The target is a bacterial putative pterin-4-alpha-carbinolamine dehydratase.

Target sequence: MTITATELTQRHCRPCEGGVPALSAAEVRERLRAVPQWRLTDDGKRIRREWRVKDFATALDFFARVGQVAEAEDHHPDLHLTGYRNVAIELSTHAVGGLTENDFILAAKIDQLPVELKK

Starting nanobody, numbered sequentially along the chain: EVQLLESGGGEVQPGGSLRLSCAASGSDIWFYLMSWYRQAPGKQREWVSTIFGVRRINYAESVKGRFTISRDNAKNTLYLQMSSLRAEDTAVYYCARRTLIPLLRGEKSEYWGQGTLVTVKP

Here is the predicted structure of the unmutated complex.
């Protein structure tokens, strides 16, 4: 177990088209230890984290911050807002049909963003 | 607090070169639109160049081919390499940090340095 959240946040996403294979199940499990609030989805192809944030404005502000990171890294999550304040973010790498290092890099960076939660 | 400190300005002959630096503190510049602007005496501030993320670099038409924007992420520093300088390039040059997506709360959407003067002699 050598990969940490800090190490992930110091890296930058790389283009995945034609050059980077999907991570194996073992590699995914290892990286999930660095981002323990994220879970593998039932299809094994995405990671997901959920937040219940303070209010609607908090959710929109959080998405703006996530969007800033995603645009800088040229790697984009799925963003879900339901019930005005229930946030879910899913990450995957479409070009490889699964998960890559980029998904974990972005997850670790999203975890650092300020967000006010509902108690 | 985010701070941007420009340096590298000075006097130069026409056709000369200068390298401007903008040292940033208080945040990682990778995630932001990092730009150079300039303002000549008696004129409005004009955009010069922007770098963002992995691949986005743009230049104003008046400087394209002569100026090169770059950054060193390890030093958290933005650069502007200026070559083939002309009298019309005389200006105070400003470094700016802007968000791509406006923030609703918290930090400002843009920060500016104090500027560094570039003078191209007649």
């Amino acid at each position: 177990m050598t990969i940490t959240a800090t190490e992930l946040t110091q890296r930058h996403c790389r283009p995945c088209e034609g050059g980077v294979p999907a991570l194996s199940a073992a590699e995914v499990r290892e990286r999930l230890r660095a981002v323990p609030q994220w879970r593998l989805t039932d299809d094994g192809k995405r990671i997901r984290r959920e937040w219940r944030v303070k209010d609607f404005a908090t959710a929109l502000d959080f998405f703006a911050r996530v969007g800033q990171v995603a645009e800088a890294e040229d790697h984009h999550p799925d963003l879900h807002l339901t019930g005005y304040r229930n946030v879910a973010i899913e990450l995957s790498t479409h070009a490889v049909g699964g998960l890559t290092e980029n998904d974990f890099i972005l997850a670790a960076k999203i975890d650092q963003l300020p967000v006010e939660l509902k108690k | 607090e985010v701070q941007l400190l420009e340096s590298g300005g000075g006097e130069v002959q026409p056709g000369g070169s200068l390298r401007l630096s903008c040292a940033a503190s208080g945040s990682d510049i990778w995630f932001y639109l990092m730009s150079w602007y300039r303002q000549a005496p008696g004129k409005q501030r004009e955009w010069v160049s922007t770098i963002f993320g992995v691949r986005r670099i743009n230049y104003a038409e008046s400087v394209k081919g002569r100026f090169t924007i770059s950054r060193d992420n390890a030093k958290n520093t933005l650069y502007l390499q200026m070559s083939s300088l002309r009298a019309e390039d005389t200006a105070v040059y400003y470094c700016a940090r802007r968000t791509l997506i406006p923030l609703l709360r918290g930090e400002k959407s843009e920060y500016w340095g104090q500027g560094t003067l570039v003078t191209v002699k007649p």

Every structure and outcome here is a computed prediction, untested by experiment.

## Phenylalanine at 30

What happens when W30F shrinks an aromatic side chain in the binder's CDR1 loop? The calculation favors this design, which becomes the running best. Trp30 lies against the target's His12 and Glu73 and hydrogen-bonds to the latter. Phe30 gives up that bond but touches both residues and adds Ala72, so fit may matter more here. Elsewhere, binder Arg55 gains a salt bridge to target Asp74.

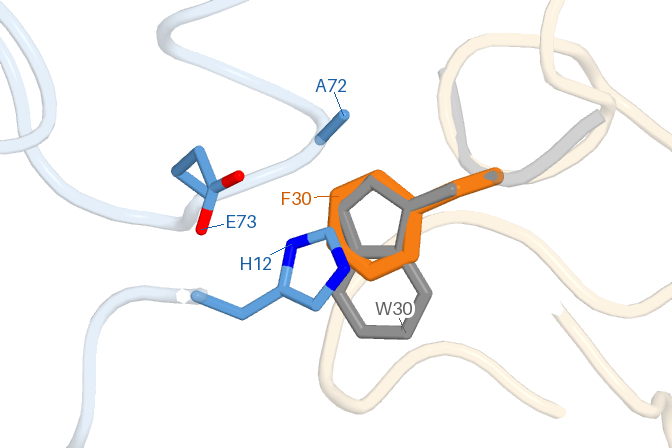
W30F, with the old side chain gray, the new one orange, and target His12, Ala72 and Glu73 blue. In every panel, a dashed line is a polar contact in that particular model; only those that persist from model to model count as bonds in the text.

## Tyrosine at 100

Does L100Y, in CDR3, make a difference? The calculation is essentially indifferent, and Leu100 stays. Either residue rests on target Glu71 and bonds to Gln68 through its backbone, and the ring finds no new partner.

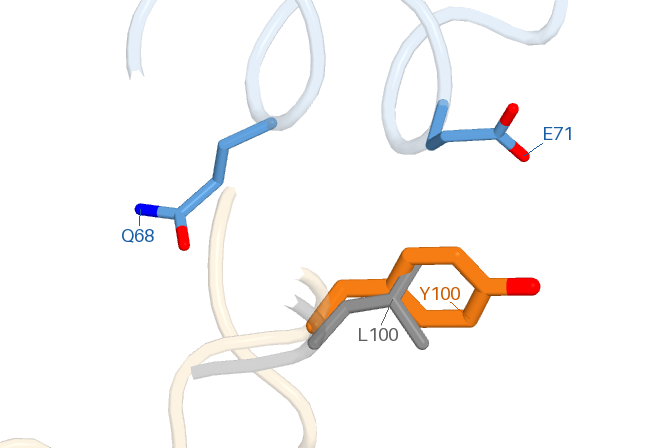
L100Y beside target Gln68 and Glu71.

## Positions 31 and 54

How does F31Y in CDR1 fare together with V54G in CDR2? The pair is favored, and both enter the running best. Tyr31 keeps the contacts of Phe31 and adds hydrogen bonds to the target's Glu73 and Lys109, as suits a hydroxyl that can both donate and accept. Gly54 loses valine's contact with target Glu73 but preserves the backbone bond to Ala72. This design alone cannot divide the credit.

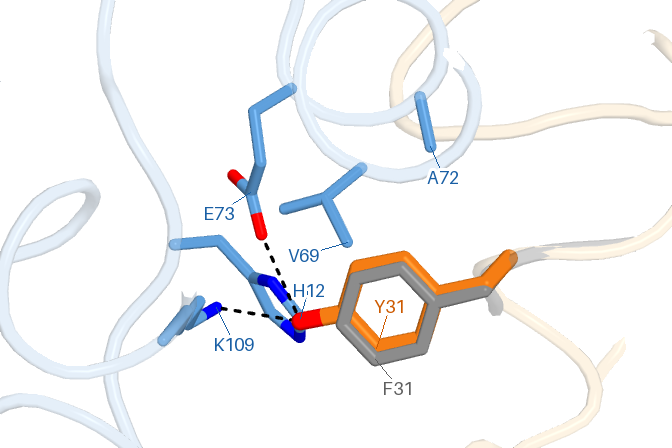
F31Y among target Val69, Ala72, Glu73 and Lys109.

## Positions 31 and 56

What if Y31F is combined with R56S in CDR2? This design is disfavored. Phe31 still fits against the target but cannot hydrogen-bond to its Glu73 and Lys109, while Ser56 loses arginine's salt bridge to target Glu71. Either loss, or both, could be responsible.

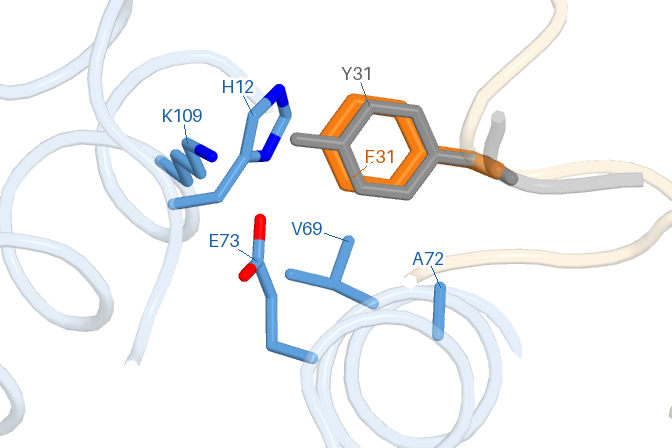
Y31F near target Val69, Glu73 and Lys109.

## Proline at 31

Where does Y31P leave the design? Far behind the running best, strongly disfavored by the calculation. Pro31 retains the backbone bond to target Gln68, but the contacts with Val69, Ala72, Glu73 and Lys109 vanish. The backbone bond alone seems insufficient.

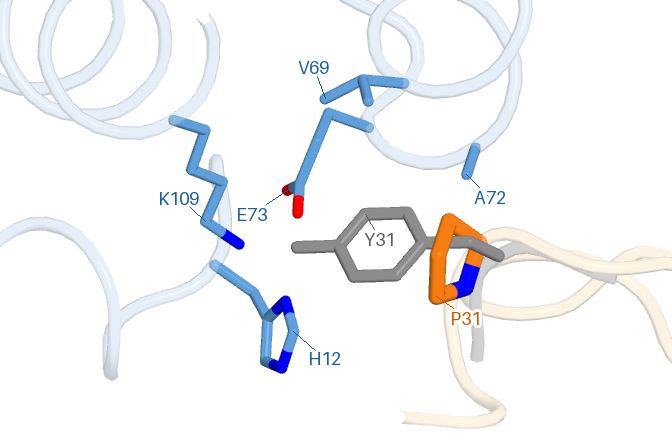
Y31P facing target Val69, Ala72, Glu73 and Lys109.

## Phenylalanine at 103

What comes of enlarging a CDR3 side chain with L103F? The calculation has no clear preference, so Leu103 remains. Leucine leans on target Arg65, whereas phenylalanine only grazes Asp61. That leucine contact may matter little, or a new one between binder Arg55 and target Asp74 may compensate.

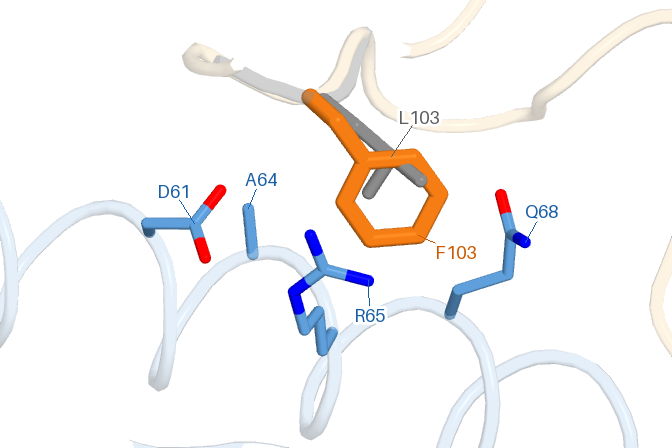
L103F near target Asp61 and Arg65.

## Phenylalanine at 101

And what of I101F, in the same loop? It is favored and joins the running best. Ile101 covers Ala64 and Gly67 on a target helix, and Phe101 extends that coverage to Gln68 and Glu71. Alanine and glycine are so small that they probably leave room for a flat ring. The gain comes despite lost backbone bonds from binder 101 to target Gln68 and from binder Arg105 to target Arg65.

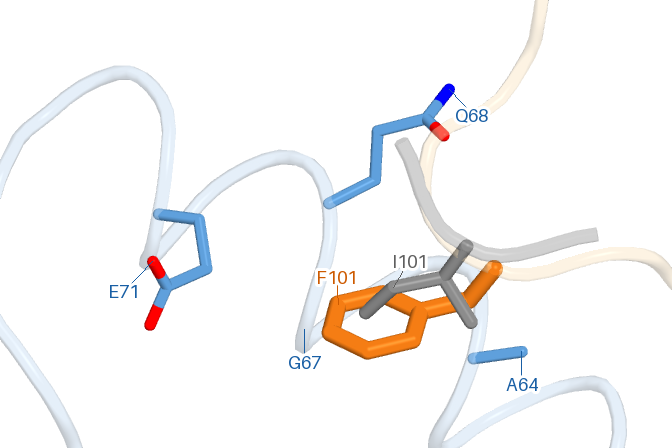
I101F against target Ala64, Gly67, Gln68 and Glu71.

## Isoleucine at 105

How does CDR3 respond when R105I removes a charge? The calculation disfavors the replacement. Arg105 forms a salt bridge with target Asp55, touches Ala57 and bonds through its backbone to Asp61. Ile105 instead meets target Ala64 and Arg65, apparently a poor trade for the charge pair.

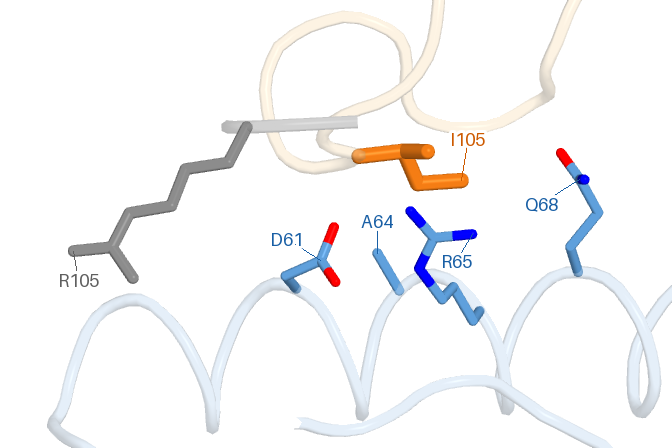
R105I near target Asp61, Ala64 and Arg65, with the old binder laid onto the new pose.

## Serine at 30

What does a small polar residue do in F30S? This design is heavily disfavored. Phe30 spans the target's His12, Ala72 and Glu73, while Ser30 scarcely reaches Ala72. Binder Tyr31 also loses its hold on target Glu73, suggesting that the ring helps position its neighbor.

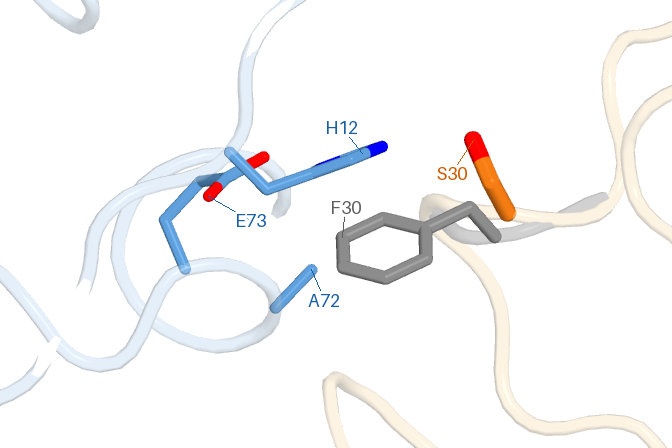
F30S beside target His12, Ala72 and Glu73.

## Phenylalanine at 105

How does the aromatic replacement R105F compare with the running best? It is disfavored by a wide margin. Phe105 settles on target Ala64 and Gln68, with no bridge to Asp55, and binder Tyr32 and Thr99 lose contact with that glutamine. The ring may disturb other binder residues as well as removing the charge.

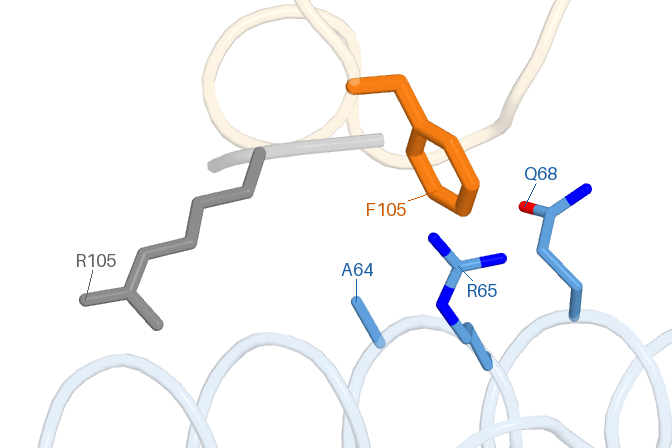
R105F near target Ala64, Arg65 and Gln68, with the old binder superimposed on the new pose.

## Histidines at 31 and 56

What follows from making Y31H and R56H together? The calculation disfavors the combination. His31 still hydrogen-bonds to target Glu73, but the bonds to Lys109 and Gln68 are gone. His56, shorter than arginine and mostly neutral, loses the bridge to target Glu71. The two effects cannot be separated here.

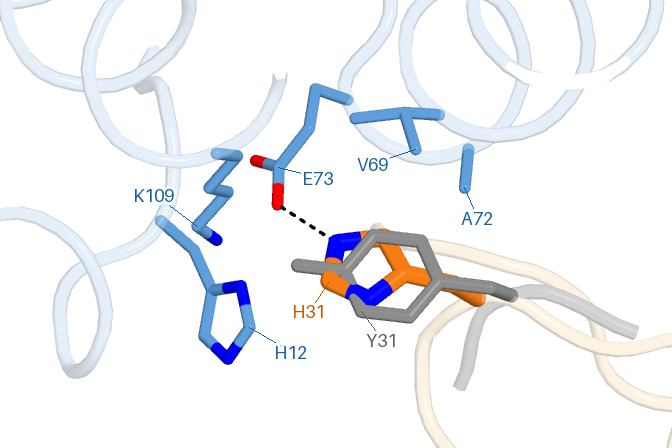
Y31H among target Val69, Glu73 and Lys109.

## Leucine at 101

What does F101L do to the design? It leaves it disfavored, so Phe101 stays. Leu101 still covers target Ala64 and Gly67 but misses Gln68 and Glu71. Isoleucine packs over the same limited patch, which suggests that the ring's breadth counts for more than hydrophobicity alone.

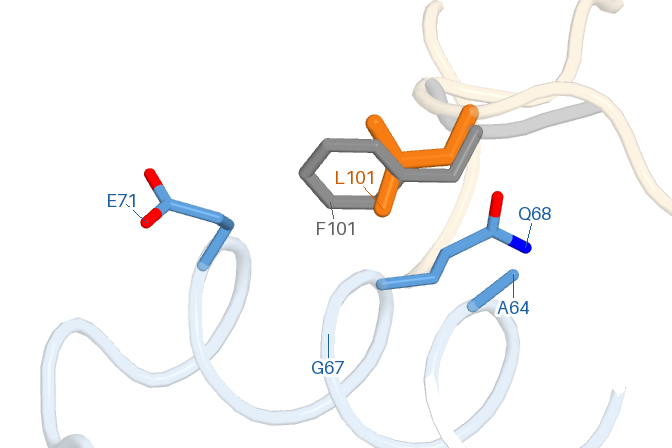
F101L against target Ala64, Gly67, Gln68 and Glu71.

## Histidine at 30

How does a polar ring fare in F30H? The calculation favors the running best over it. His30 keeps contact with target His12 but lets go of Ala72 and Glu73. A smaller, more polar ring seems less able to span the target's loop and helix.

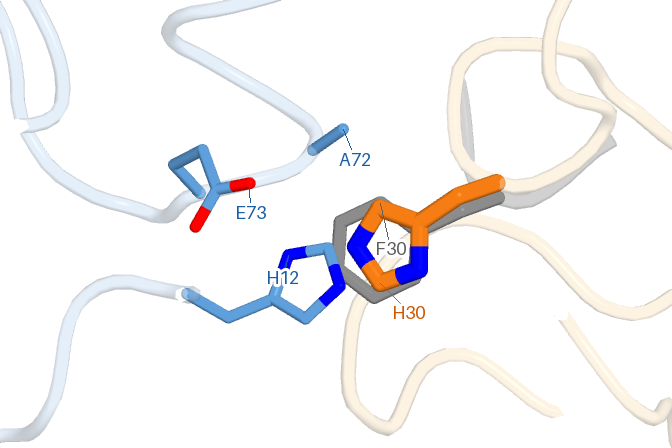
F30H beside target His12, Ala72 and Glu73.

## Tyrosine at 105

What about R105Y, which offers a ring with a hydroxyl? It is strongly disfavored. Tyr105 merely brushes target Asp61, Arg65 and Gln68, and binder Phe101 slips off target Glu71. Isoleucine, phenylalanine and tyrosine all forfeit both that contact and the bridge to target Asp55, so arginine plausibly anchors the loop.

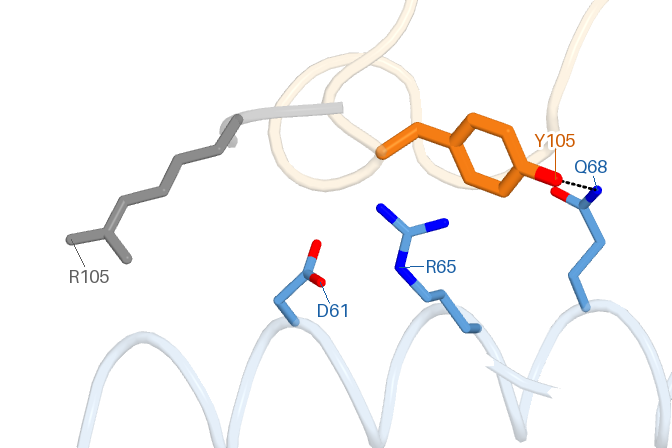
R105Y near target Asp61, Arg65 and Gln68, with the old binder overlaid on the new pose.

## Aspartate at 107

What happens when E107D shortens an acidic side chain in CDR3? The calculation disfavors it. In the running best, Glu107 forms a salt bridge with target Arg65, whereas Asp107 has no lasting target contact. The charge is unchanged, so reach is the likely issue.

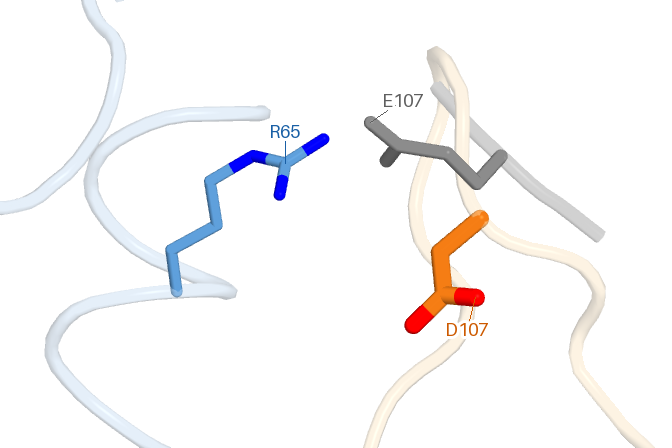
E107D near target Arg65.

## Positions 30 and 107

Where does F30W paired with E107G land? On the disfavored side. Trp30 touches only target His12, losing Ala72 and Glu73, and Gly107 has no side chain to pair with target Arg65. Both losses echo earlier designs, though neither is isolated here.

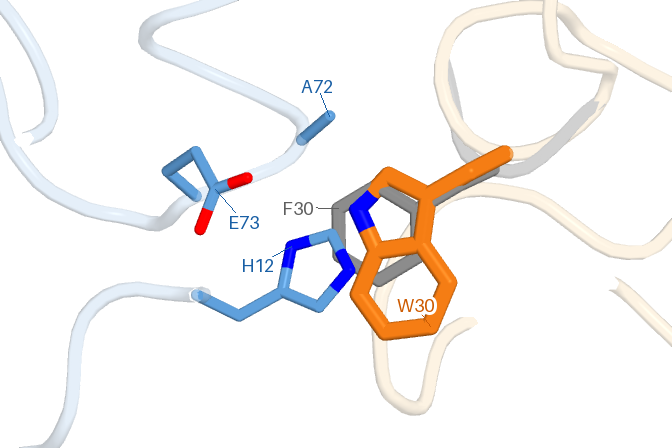
F30W beside target His12, Ala72 and Glu73.

## Tyrosine at 56

What is the effect of R56Y on its own? The design is sharply disfavored. Tyr56 gives up the salt bridge to target Glu71 and finds no stable partner, while binder Tyr31 loses its backbone bond to target Gln68. The serine and histidine designs also lack this bridge, supporting the inference that it matters.

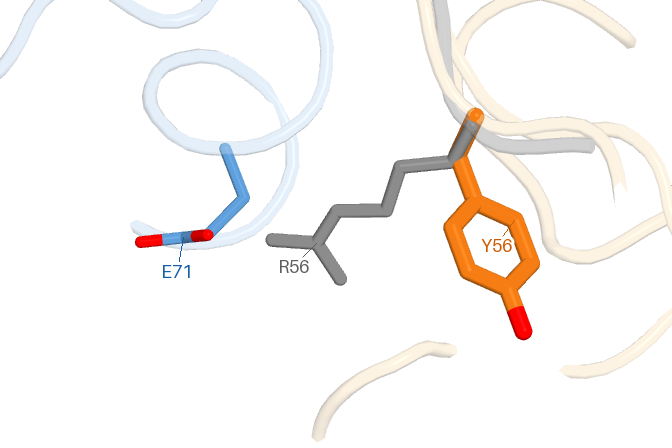
R56Y near target Glu71.

## Leucine at 31

How does the aliphatic replacement Y31L turn out? The calculation disfavors it greatly. Leu31 only skims the target's Gln68, Val69, Ala72 and Glu73 and makes none of tyrosine's hydrogen bonds. As with proline, losing both ring and hydroxyl probably explains the large drop.

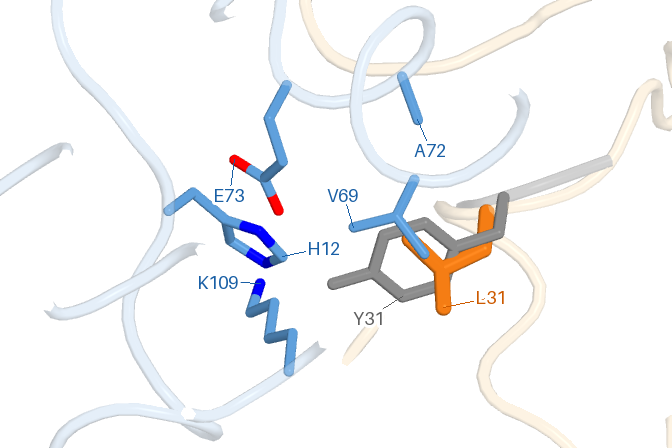
Y31L among target Val69, Ala72, Glu73 and Lys109.

## What the target asks of a binder

The best design overall carries W30F, F31Y, V54G and I101F. The calculation strongly favors it over the start, and its interface is predicted with confidence.

Final sequence: EVQLLESGGGEVQPGGSLRLSCAASGSDIFYYLMSWYRQAPGKQREWVSTIFGGRRINYAESVKGRFTISRDNAKNTLYLQMSSLRAEDTAVYYCARRTLFPLLRGEKSEYWGQGTLVTVKP

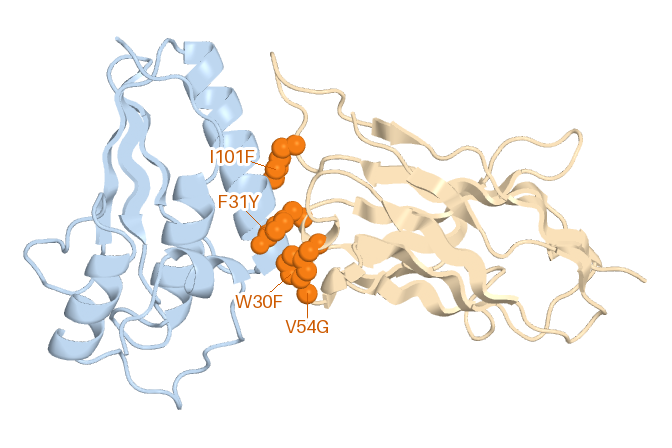
The final complex, with the target pale blue, the binder pale orange, and side chains that differ from the start as orange spheres.

The predictions favor a binder that lays aromatic rings along the target's helical surface from Ala64 to Glu73. Phe30 spans target His12, Ala72 and Glu73, Tyr31 adds hydrogen bonds to target Glu73 and Lys109, and Phe101 covers the patch around target Ala64 and Gly67.

Around these rings, they favor long charged side chains: binder Arg56 for target Glu71, binder Arg105 for target Asp55, and binder Glu107 for target Arg65. Glycine suffices for the backbone bond at binder position 54, and positions 100 and 103 accept the rings tried without clear benefit. The calculation argues against removing or resizing the rings at 30, 31 and 101, replacing either arginine with an uncharged residue, or shortening Glu107.